# Nanobody substitutions against an Hpt domain-containing protein

Target, an Hpt domain-containing protein from Celeribacter sp.: MINISSLKTLENEIGYEDFMEVATLFLSEMDEALEKLPQIKDAPAMGDTLHFLKGASLNLGLTEFSELCISGEHHAKLGQIDAIDSAKIAEVYTASRHCLTDYLSGIGNTD

Starting nanobody binder, numbered sequentially along the chain: QVQLQESGGGLVQAGGSLRLSCAASGNTDDLLLMGWYRQAPGKEREFVAAILWNGRTFYADSVKGRFTISRDNAKNTVYLQMNSLKPEDTAVYYCASTTLGYWGQGTQVTVSS

The predicted pose of the binder on its target:
């Protein structure tokens, strides 16, 4: 699920337009990383990708997704690429992304 | 855990310049968004500038063209170059990663007329 309070704090401090740009930039970068994730066969490359996804998800309050990224990064550091369930990671990302985009649409419409 | 330490504050005459530094230590890998905030006596804290991991920057309208935020990832340090300082820039300046909830202790900037 997602943590809305940190997002609301950032929006209140930097303003709506800059906040939306930050959120859109993080989402764009995460989308690209998720598209590549099932094709990564090199454990260091997988670890680097999951490391970025972890950092970005923490900054956007995607707490459930970030836990999967933490676990996957750990496996990648041990060379255990087969233990990383890319399909599950993508599934949770898709759900988390939906929650976030719904929130972002709400602040534009209901205010 | 992350610790943020500001330095570089002080007293300066209007029209002068100061450079603030924010050194980050601890688990700094997650500091993708860093910023500077300020609080003048009797006023609410306000946003000054922010910088993303990829170098994209954002500024409050009141400081655009006068302040420049930058970062040195090798040193885990964020800077705020403040030029053409005005008395209304007088405040305690805080370095922060607000989405992660990390704040520095603040450094005083005083601009005399």
């Amino acid at each position: 699920m997602i943590n809305i309070s940190s997002l609301k704090t950032l929006e209140n401090e930097i303003g709506y337009e800059d906040f939306m740009e930050v959120a859109t930039l993080f989402l764009s970068e995460m989308d690209e990383a998720l598209e590549k994730l099932p094709q990564i066969k090199d454990a260091p490359a997988m670890g680097d990708t999951l490391h970025f996804l972890k950092g970005a998800s923490l900054n956007l309050g995607l707490t459930e997704f970030s836990e999967l990224c933490i676990s996957g990064e750990h496996h990648a550091k041990l060379g255990q690429i087969d233990a990383i369930d890319s399909a599950k990671i993508a599934e949770v990302y898709t759900a988390s992304r939906h929650c976030l985009t719904d929130y972002l649409s709400g602040i534009g419409n209901t205010d | 855990q992350v610790q943020l330490q500001e330095s570089g504050g002080g007293l300066v005459q209007a029209g002068g310049s100061l450079r603030l530094s924010c050194a980050a230590s601890g688990n700094t890998d997650d500091l993708l968004l860093m910023g500077w905030y300020r609080q003048a006596p009797g006023k609410e804290r306000e946003f000054v500038a922010a910088i993303l991991w990829n170098g994209r920057t954002f500024y409050a309208d009141s400081v655009k063209g006068r302040f420049t935020i930058s970062r040195d990832n090798a040193k885990n340090t964020v800077y705020l170059q403040m030029n053409s300082l005005k008395p209304e820039d007088t405040a305690v300046y805080y370095c922060a990663s607000t989405t992660l909830g990390y704040w520095g202790q603040g450094t005083q900037v005083t601009v005399s007329s």

All structures and effects on binding here are computed, so they are plausible guesses rather than measurements.

## Design 1: L52F

What happens when binder L52, in CDR2, becomes phenylalanine?

Result: The substitution is computed to be unfavorable. Leucine rests against target V22 and F26, whereas the variant cannot be placed reliably. The ring may not fit in this setting, and the starting sequence remains the parent.

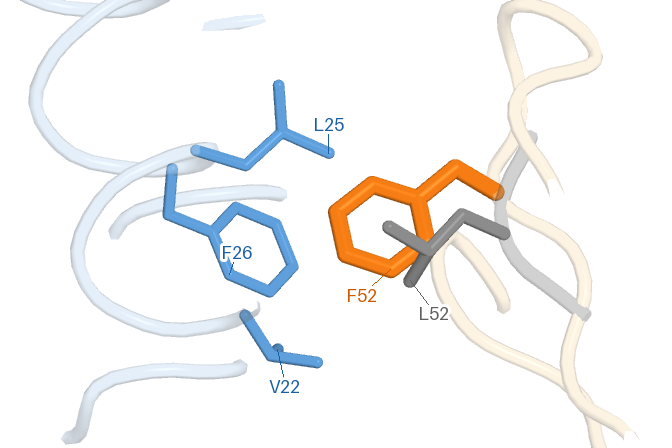
L52F near target V22, L25 and F26, with the old side chain gray, the new one orange and target residues blue. Here and below, any dashes link polar atoms that lie close in one sampled model; a bond that most other predictions lack is treated as absent in the text.

## Design 2: D29Q/G101N

How does the binder respond to glutamine in CDR1 together with asparagine in CDR3?

Result: The pair is computed to be about neutral and is not kept. Binder D29 lies against target H51, while glutamine only grazes target H51, K54 and G55. Binder position 101 makes no consistent contact with either residue in place.

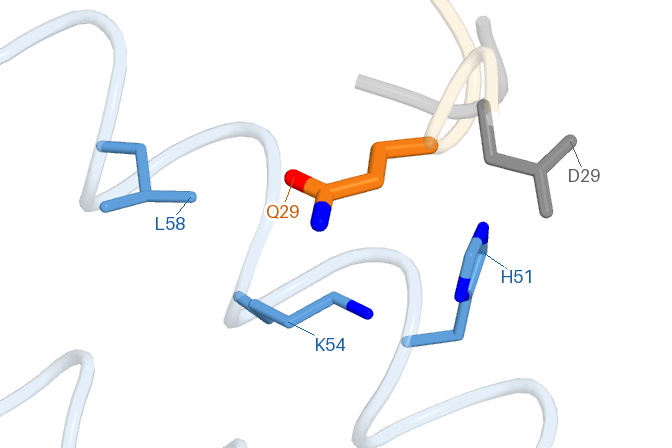
D29Q beside target H51, K54 and L58.

## Design 3: F58D

Can aspartate replace the aromatic ring of binder F58 in CDR2?

Result: This is computed to be unfavorable, so phenylalanine stays. Its ring covers target D18, E21 and V22, and the variant has no dependable binding mode. Aspartate probably gives up packing while bringing negative charge close to two acidic residues.

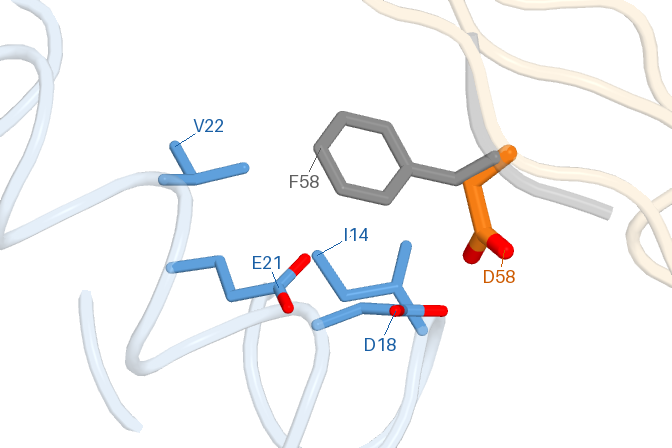
F58D with target I14, D18, E21 and V22.

## Design 4: L33G

What follows from removing the side chain of binder L33 in CDR1?

Result: Glycine is computed to be strongly unfavorable, and the parent sequence stands. Leucine meets target L10, and without it the binder's placement is uncertain. Glycine likely leaves a hydrophobic gap and loosens the loop.

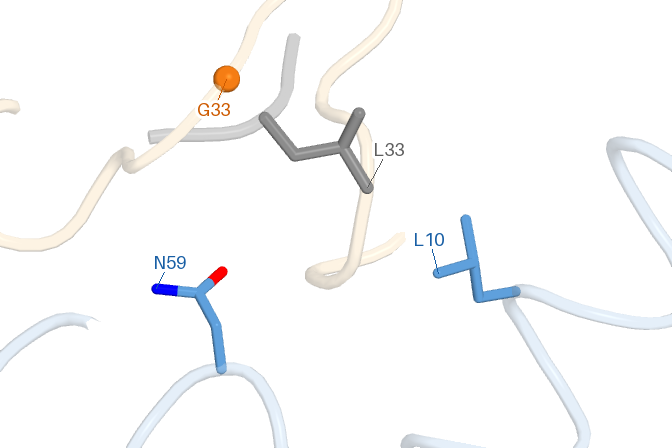
L33G near target L10 and N59.

## Design 5: T98Y

How does tyrosine fare in place of binder T98 in CDR3?

Result: The computed effect is unfavorable, and threonine stays. It only brushes target L10 and E13, yet the tyrosine variant has no clear pose. A lightly touching position may still lack room for a ring.

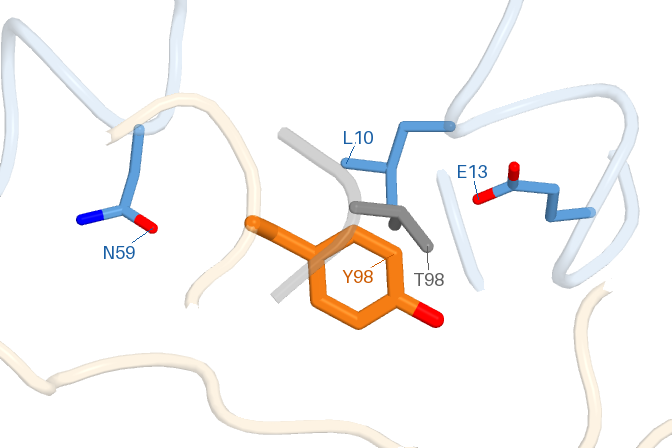
T98Y alongside target L10, E13 and N59.

## Design 6: L32Y

What does tyrosine do at binder position 32 in CDR1?

Result: It is computed to make little difference, leaving the parent sequence unchanged. Leucine and tyrosine both sit against target F26, F52, G55 and A56. Glycine and alanine take up little space, which may leave room for a ring.

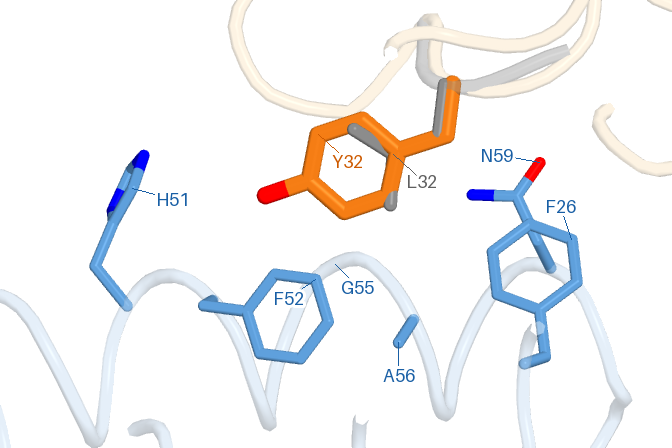
L32Y among target F26, F52, G55 and A56.

## Design 7: Y59N

Does it matter if binder Y59, in CDR2, becomes asparagine?

Result: The change is computed to be roughly neutral and is not adopted. Neither side chain consistently reaches the target, which probably explains the indifference.

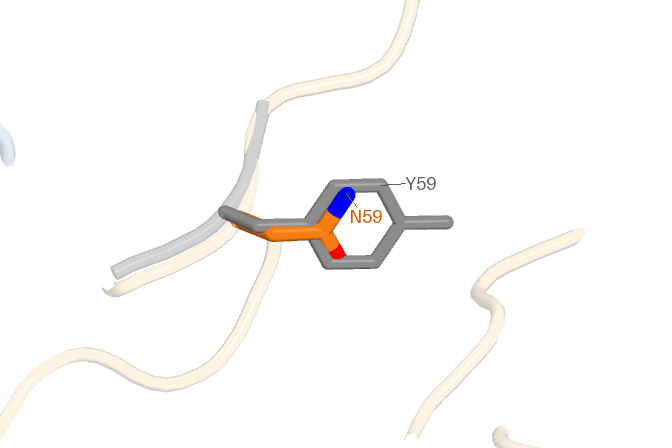
Y59N, with no target residue close enough to draw.

## Design 8: L52K/R56D

What if the binder's CDR2 takes lysine at 52 and aspartate at 56?

Result: Together they are computed to be strongly unfavorable, and both are dropped. In the parent sequence, L52 contacts target V22 and F26, and R56 forms a salt bridge with target E21. The variant has no reliable pose. Charge on a hydrophobic patch and repulsion from target E21 could both contribute, but this design cannot separate them.

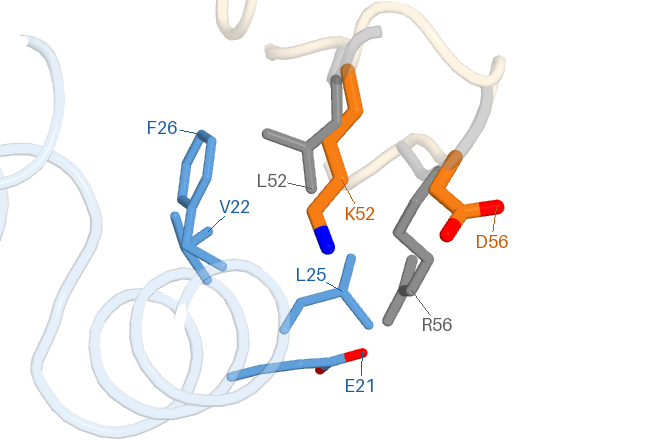
L52K/R56D laid onto the parent's pose, near target E21, V22, L25 and F26.

## Design 9: L52D

How about aspartate alone at binder position 52?

Result: Aspartate is computed to be unfavorable and is set aside. Leucine's packing with target V22 and F26 gives way to a faint touch on target L25, suggesting that a short, charged group suits this nonpolar surface poorly. Binder R56 newly reaches target L25 and binder T99 gains a backbone hydrogen bond with target S6, apparently without compensating.

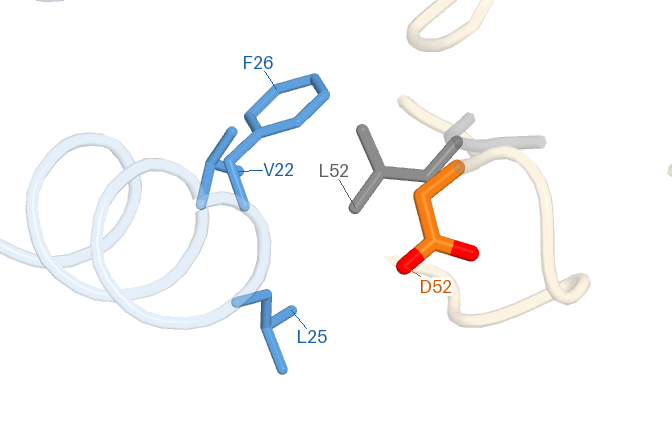
L52D facing target V22, L25 and F26.

## Design 10: D30Y/L32F

What comes of placing two aromatic residues in the binder's CDR1?

Result: The pair is computed to be favorable and enters the parent sequence. Binder D30 has a salt bridge with target K54. Tyrosine trades this for hydrogen bonds to target H51 and K54 and packing on both and on G55, keeping the backbone hydrogen bond with target N59. Binder F32 keeps leucine's partners, target F26, F52, G55 and A56. Broader coverage may help, though neither substitution can be credited alone here.

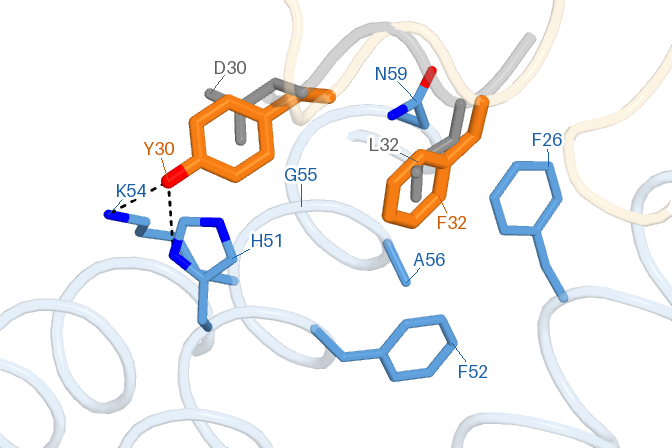
D30Y/L32F with target F26, H51, F52, K54 and G55.

## Design 11: L52F

How does phenylalanine at binder position 52 fare alongside D30Y/L32F?

Result: This time it is computed to be favorable, and it joins the parent sequence. Leucine here contacts only target V22, while the ring lies on target L25 and F26. Binder Y30, L33 and R56 gain target L58, V22 and L25, respectively. Binder Y30 loses its hydrogen bond to target H51, and binder W53 leaves target F26. The altered CDR1 may seat the binder so that the ring now fits.

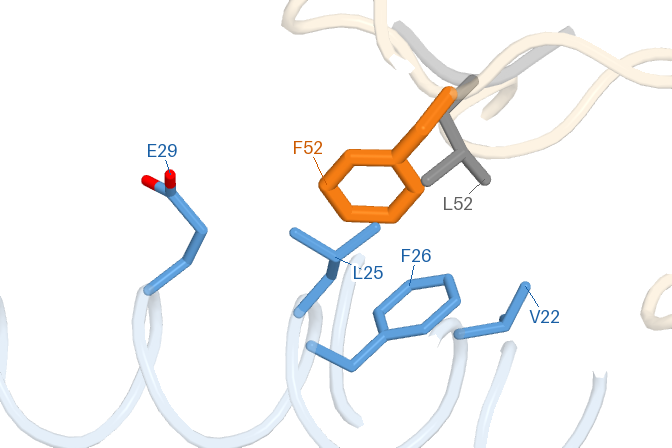
L52F near target V22, L25, F26 and E29.

## Design 12: F32L

What if binder position 32 returns to leucine?

Result: Reverting is computed to be unfavorable, so F32 stays. Leucine retains target F26, F52 and A56 but loses G55, although binder L33 picks up target F26. This isolates a benefit of phenylalanine in the current sequence, perhaps from filling the site more fully.

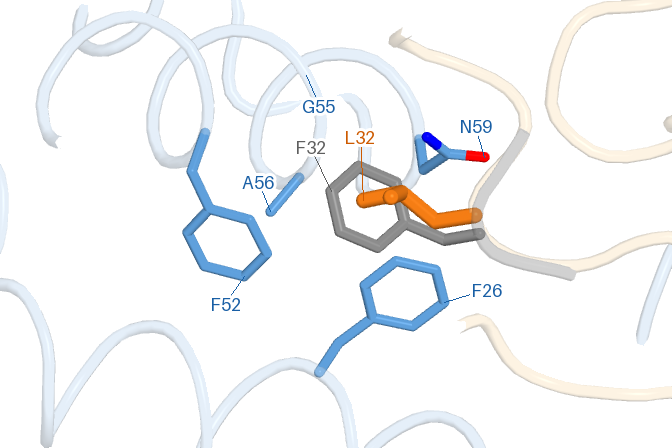
F32L among target F26, F52, G55 and A56.

## Design 13: L33F

How does a ring fare at binder position 33 in CDR1?

Result: The computed effect is strongly unfavorable, and leucine remains. It spans target L10 and V22, whereas phenylalanine keeps only L10. Binder W53 regains target F26, but binder D29 loses a hydrogen bond to target H51 and binder F58 leaves target L25. The extra bulk may shift the whole interface.

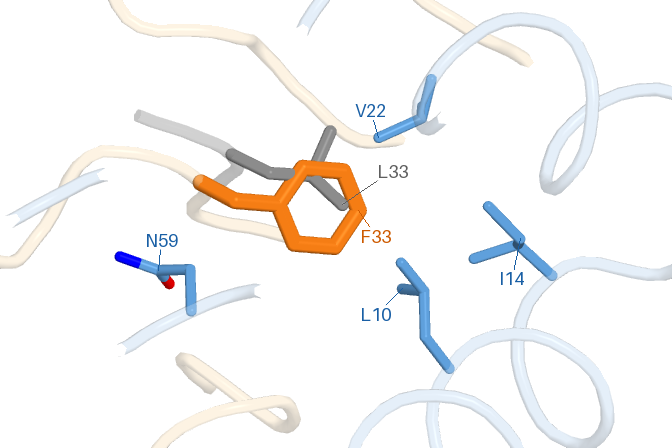
L33F near target L10, I14 and V22.

## Design 14: R56L

Can leucine stand in for binder R56 in CDR2?

Result: Leucine is computed to be strongly unfavorable and is discarded. Arginine forms a salt bridge with target E21 and lies along target L25, while leucine scarcely reaches either. Contacts also shift elsewhere, including loss of binder D29's hydrogen bond to target H51. Both the charge and the length of arginine probably matter.

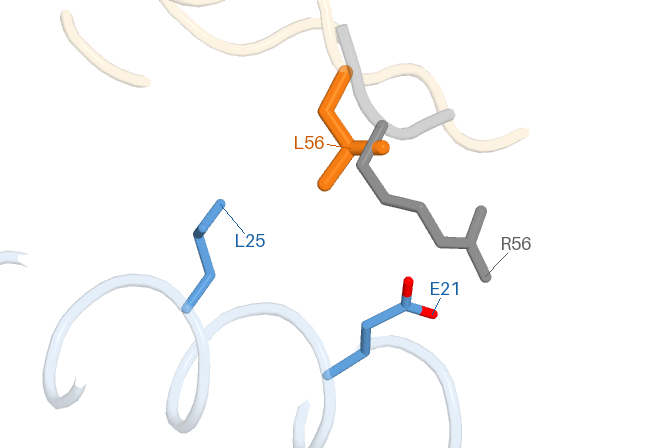
R56L beside target E21 and L25.

## Design 15: F32V

What does valine do at binder position 32?

Result: It is computed to be strongly unfavorable, leaving the parent sequence intact. Phenylalanine's packing on target F26, F52, G55 and A56 gives way to an uncertain pose. Valine is hydrophobic too, but probably too short for this site.

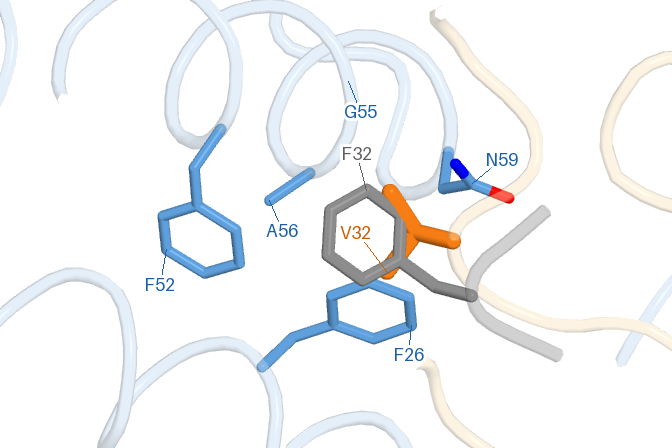
F32V with target F26, F52, G55 and A56.

## Design 16: F52P

What happens with proline at binder position 52?

Result: The computed outcome is unfavorable, so phenylalanine is retained. Proline keeps target L25 but loses target F26. Binder W53 moves onto both and binder N54 onto target L25, while binder R56 and F58 lose that leucine. Proline's short reach and constrained backbone may rearrange CDR2.

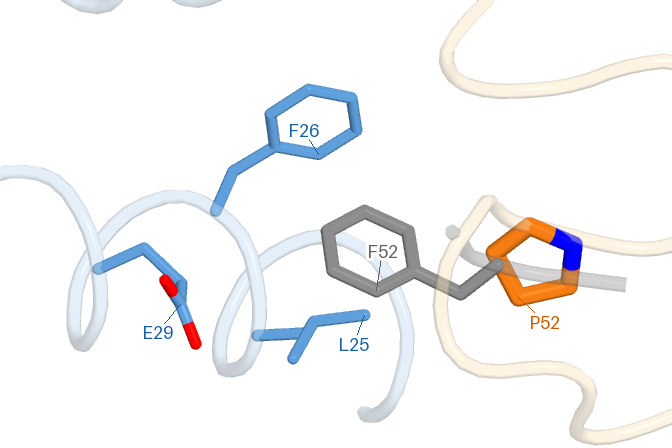
F52P near target L25, F26 and E29.

## Design 17: T99L

How does leucine fare in place of binder T99 in CDR3?

Result: The substitution is computed to be favorable and becomes part of the parent sequence. Threonine touches and hydrogen-bonds to target N59. Leucine gives up that bond but packs against target S6, L7, L10, F26 and N59, and gains a backbone hydrogen bond with target S6. Filling this largely hydrophobic site seems to outweigh the loss.

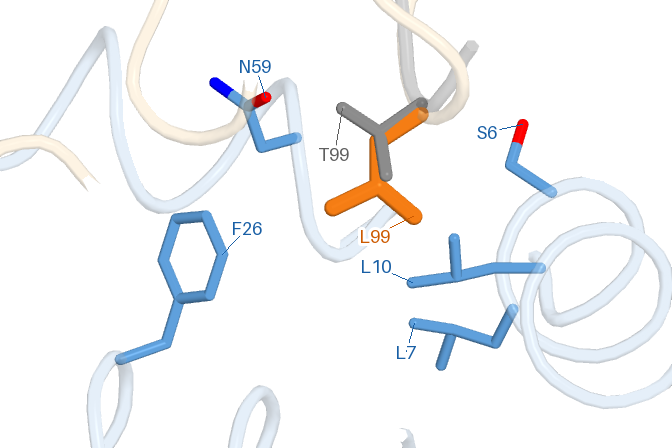
T99L among target S6, L7, L10, F26 and N59.

## Design 18: L33F

What does phenylalanine at binder position 33 do with T99L present?

Result: Again it is computed to be strongly unfavorable, and leucine stays. Both side chains contact target L10 and V22, and binder F58 loses target L25. These contacts do little to explain so large an effect.

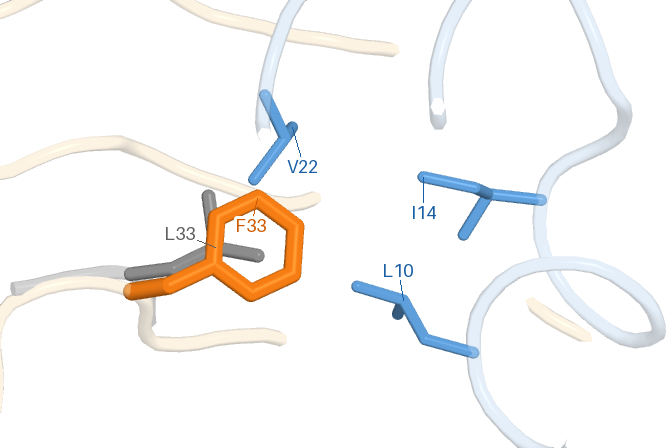
L33F alongside target L10, I14 and V22.

## Design 19: L33E

How does glutamate fare at binder position 33?

Result: Glutamate is computed to be unfavorable and is not kept. Leucine's packing on target L10 and V22 is replaced by glancing contact with target L10 and N59. Amid other shifts, binder D29 and Y37 lose hydrogen bonds to target H51 and E13, respectively. A charge probably suits this hydrophobic spot poorly.

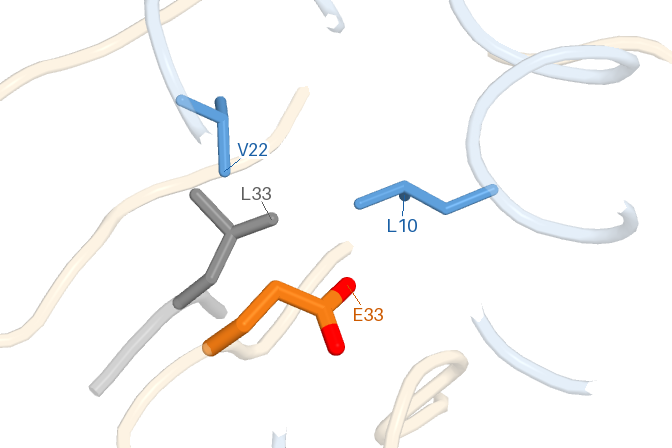
L33E near target L10 and V22.

## What the target wants from a binder

The best design, D30Y/L32F/L52F/T99L, is computed to be much more favorable than the start, with a confidently predicted interface.

Final sequence: QVQLQESGGGLVQAGGSLRLSCAASGNTDYLFLMGWYRQAPGKEREFVAAIFWNGRTFYADSVKGRFTISRDNAKNTVYLQMNSLKPEDTAVYYCASTLLGYWGQGTQVTVSS

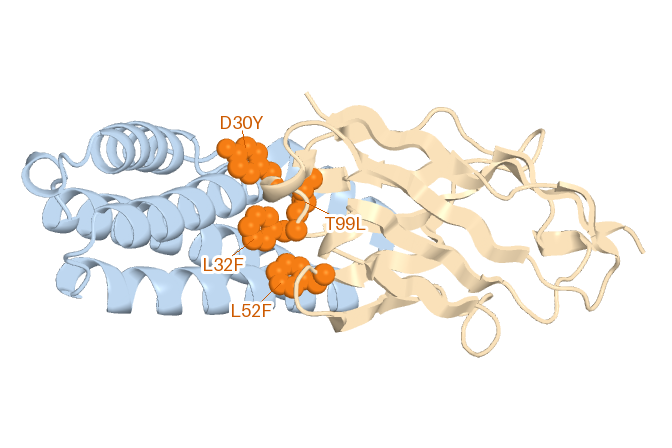
The final complex, with the target pale blue, the binder pale orange and side chains that differ from the start as orange spheres.

The predictions favor well-fitted hydrophobic side chains across the target's helices. They favor phenylalanine at binder 32, against target F26, F52, G55 and A56, and leucine at binder 33 and 99, around target L10. Phenylalanine at binder 52, on target L25 and F26, is favored only in the sequence carrying D30Y/L32F. Binder F58 covers target D18, E21, V22 and L25.

Polar contacts complete the modelled interface. Binder R56 supplies a long, positive side chain for target E21. Binder Y30 hydrogen-bonds to target K54, though it is never tested alone, and the untested framework residues Y37 and R45 engage target E13.

The predictions disfavor acidic residues at binder 33, 52 and 58, glycine or phenylalanine at 33, valine at 32, proline at 52, leucine at 56 and tyrosine at 98. Size appears to matter as much as hydrophobicity, and the preferred side chain can depend on the rest of the binder.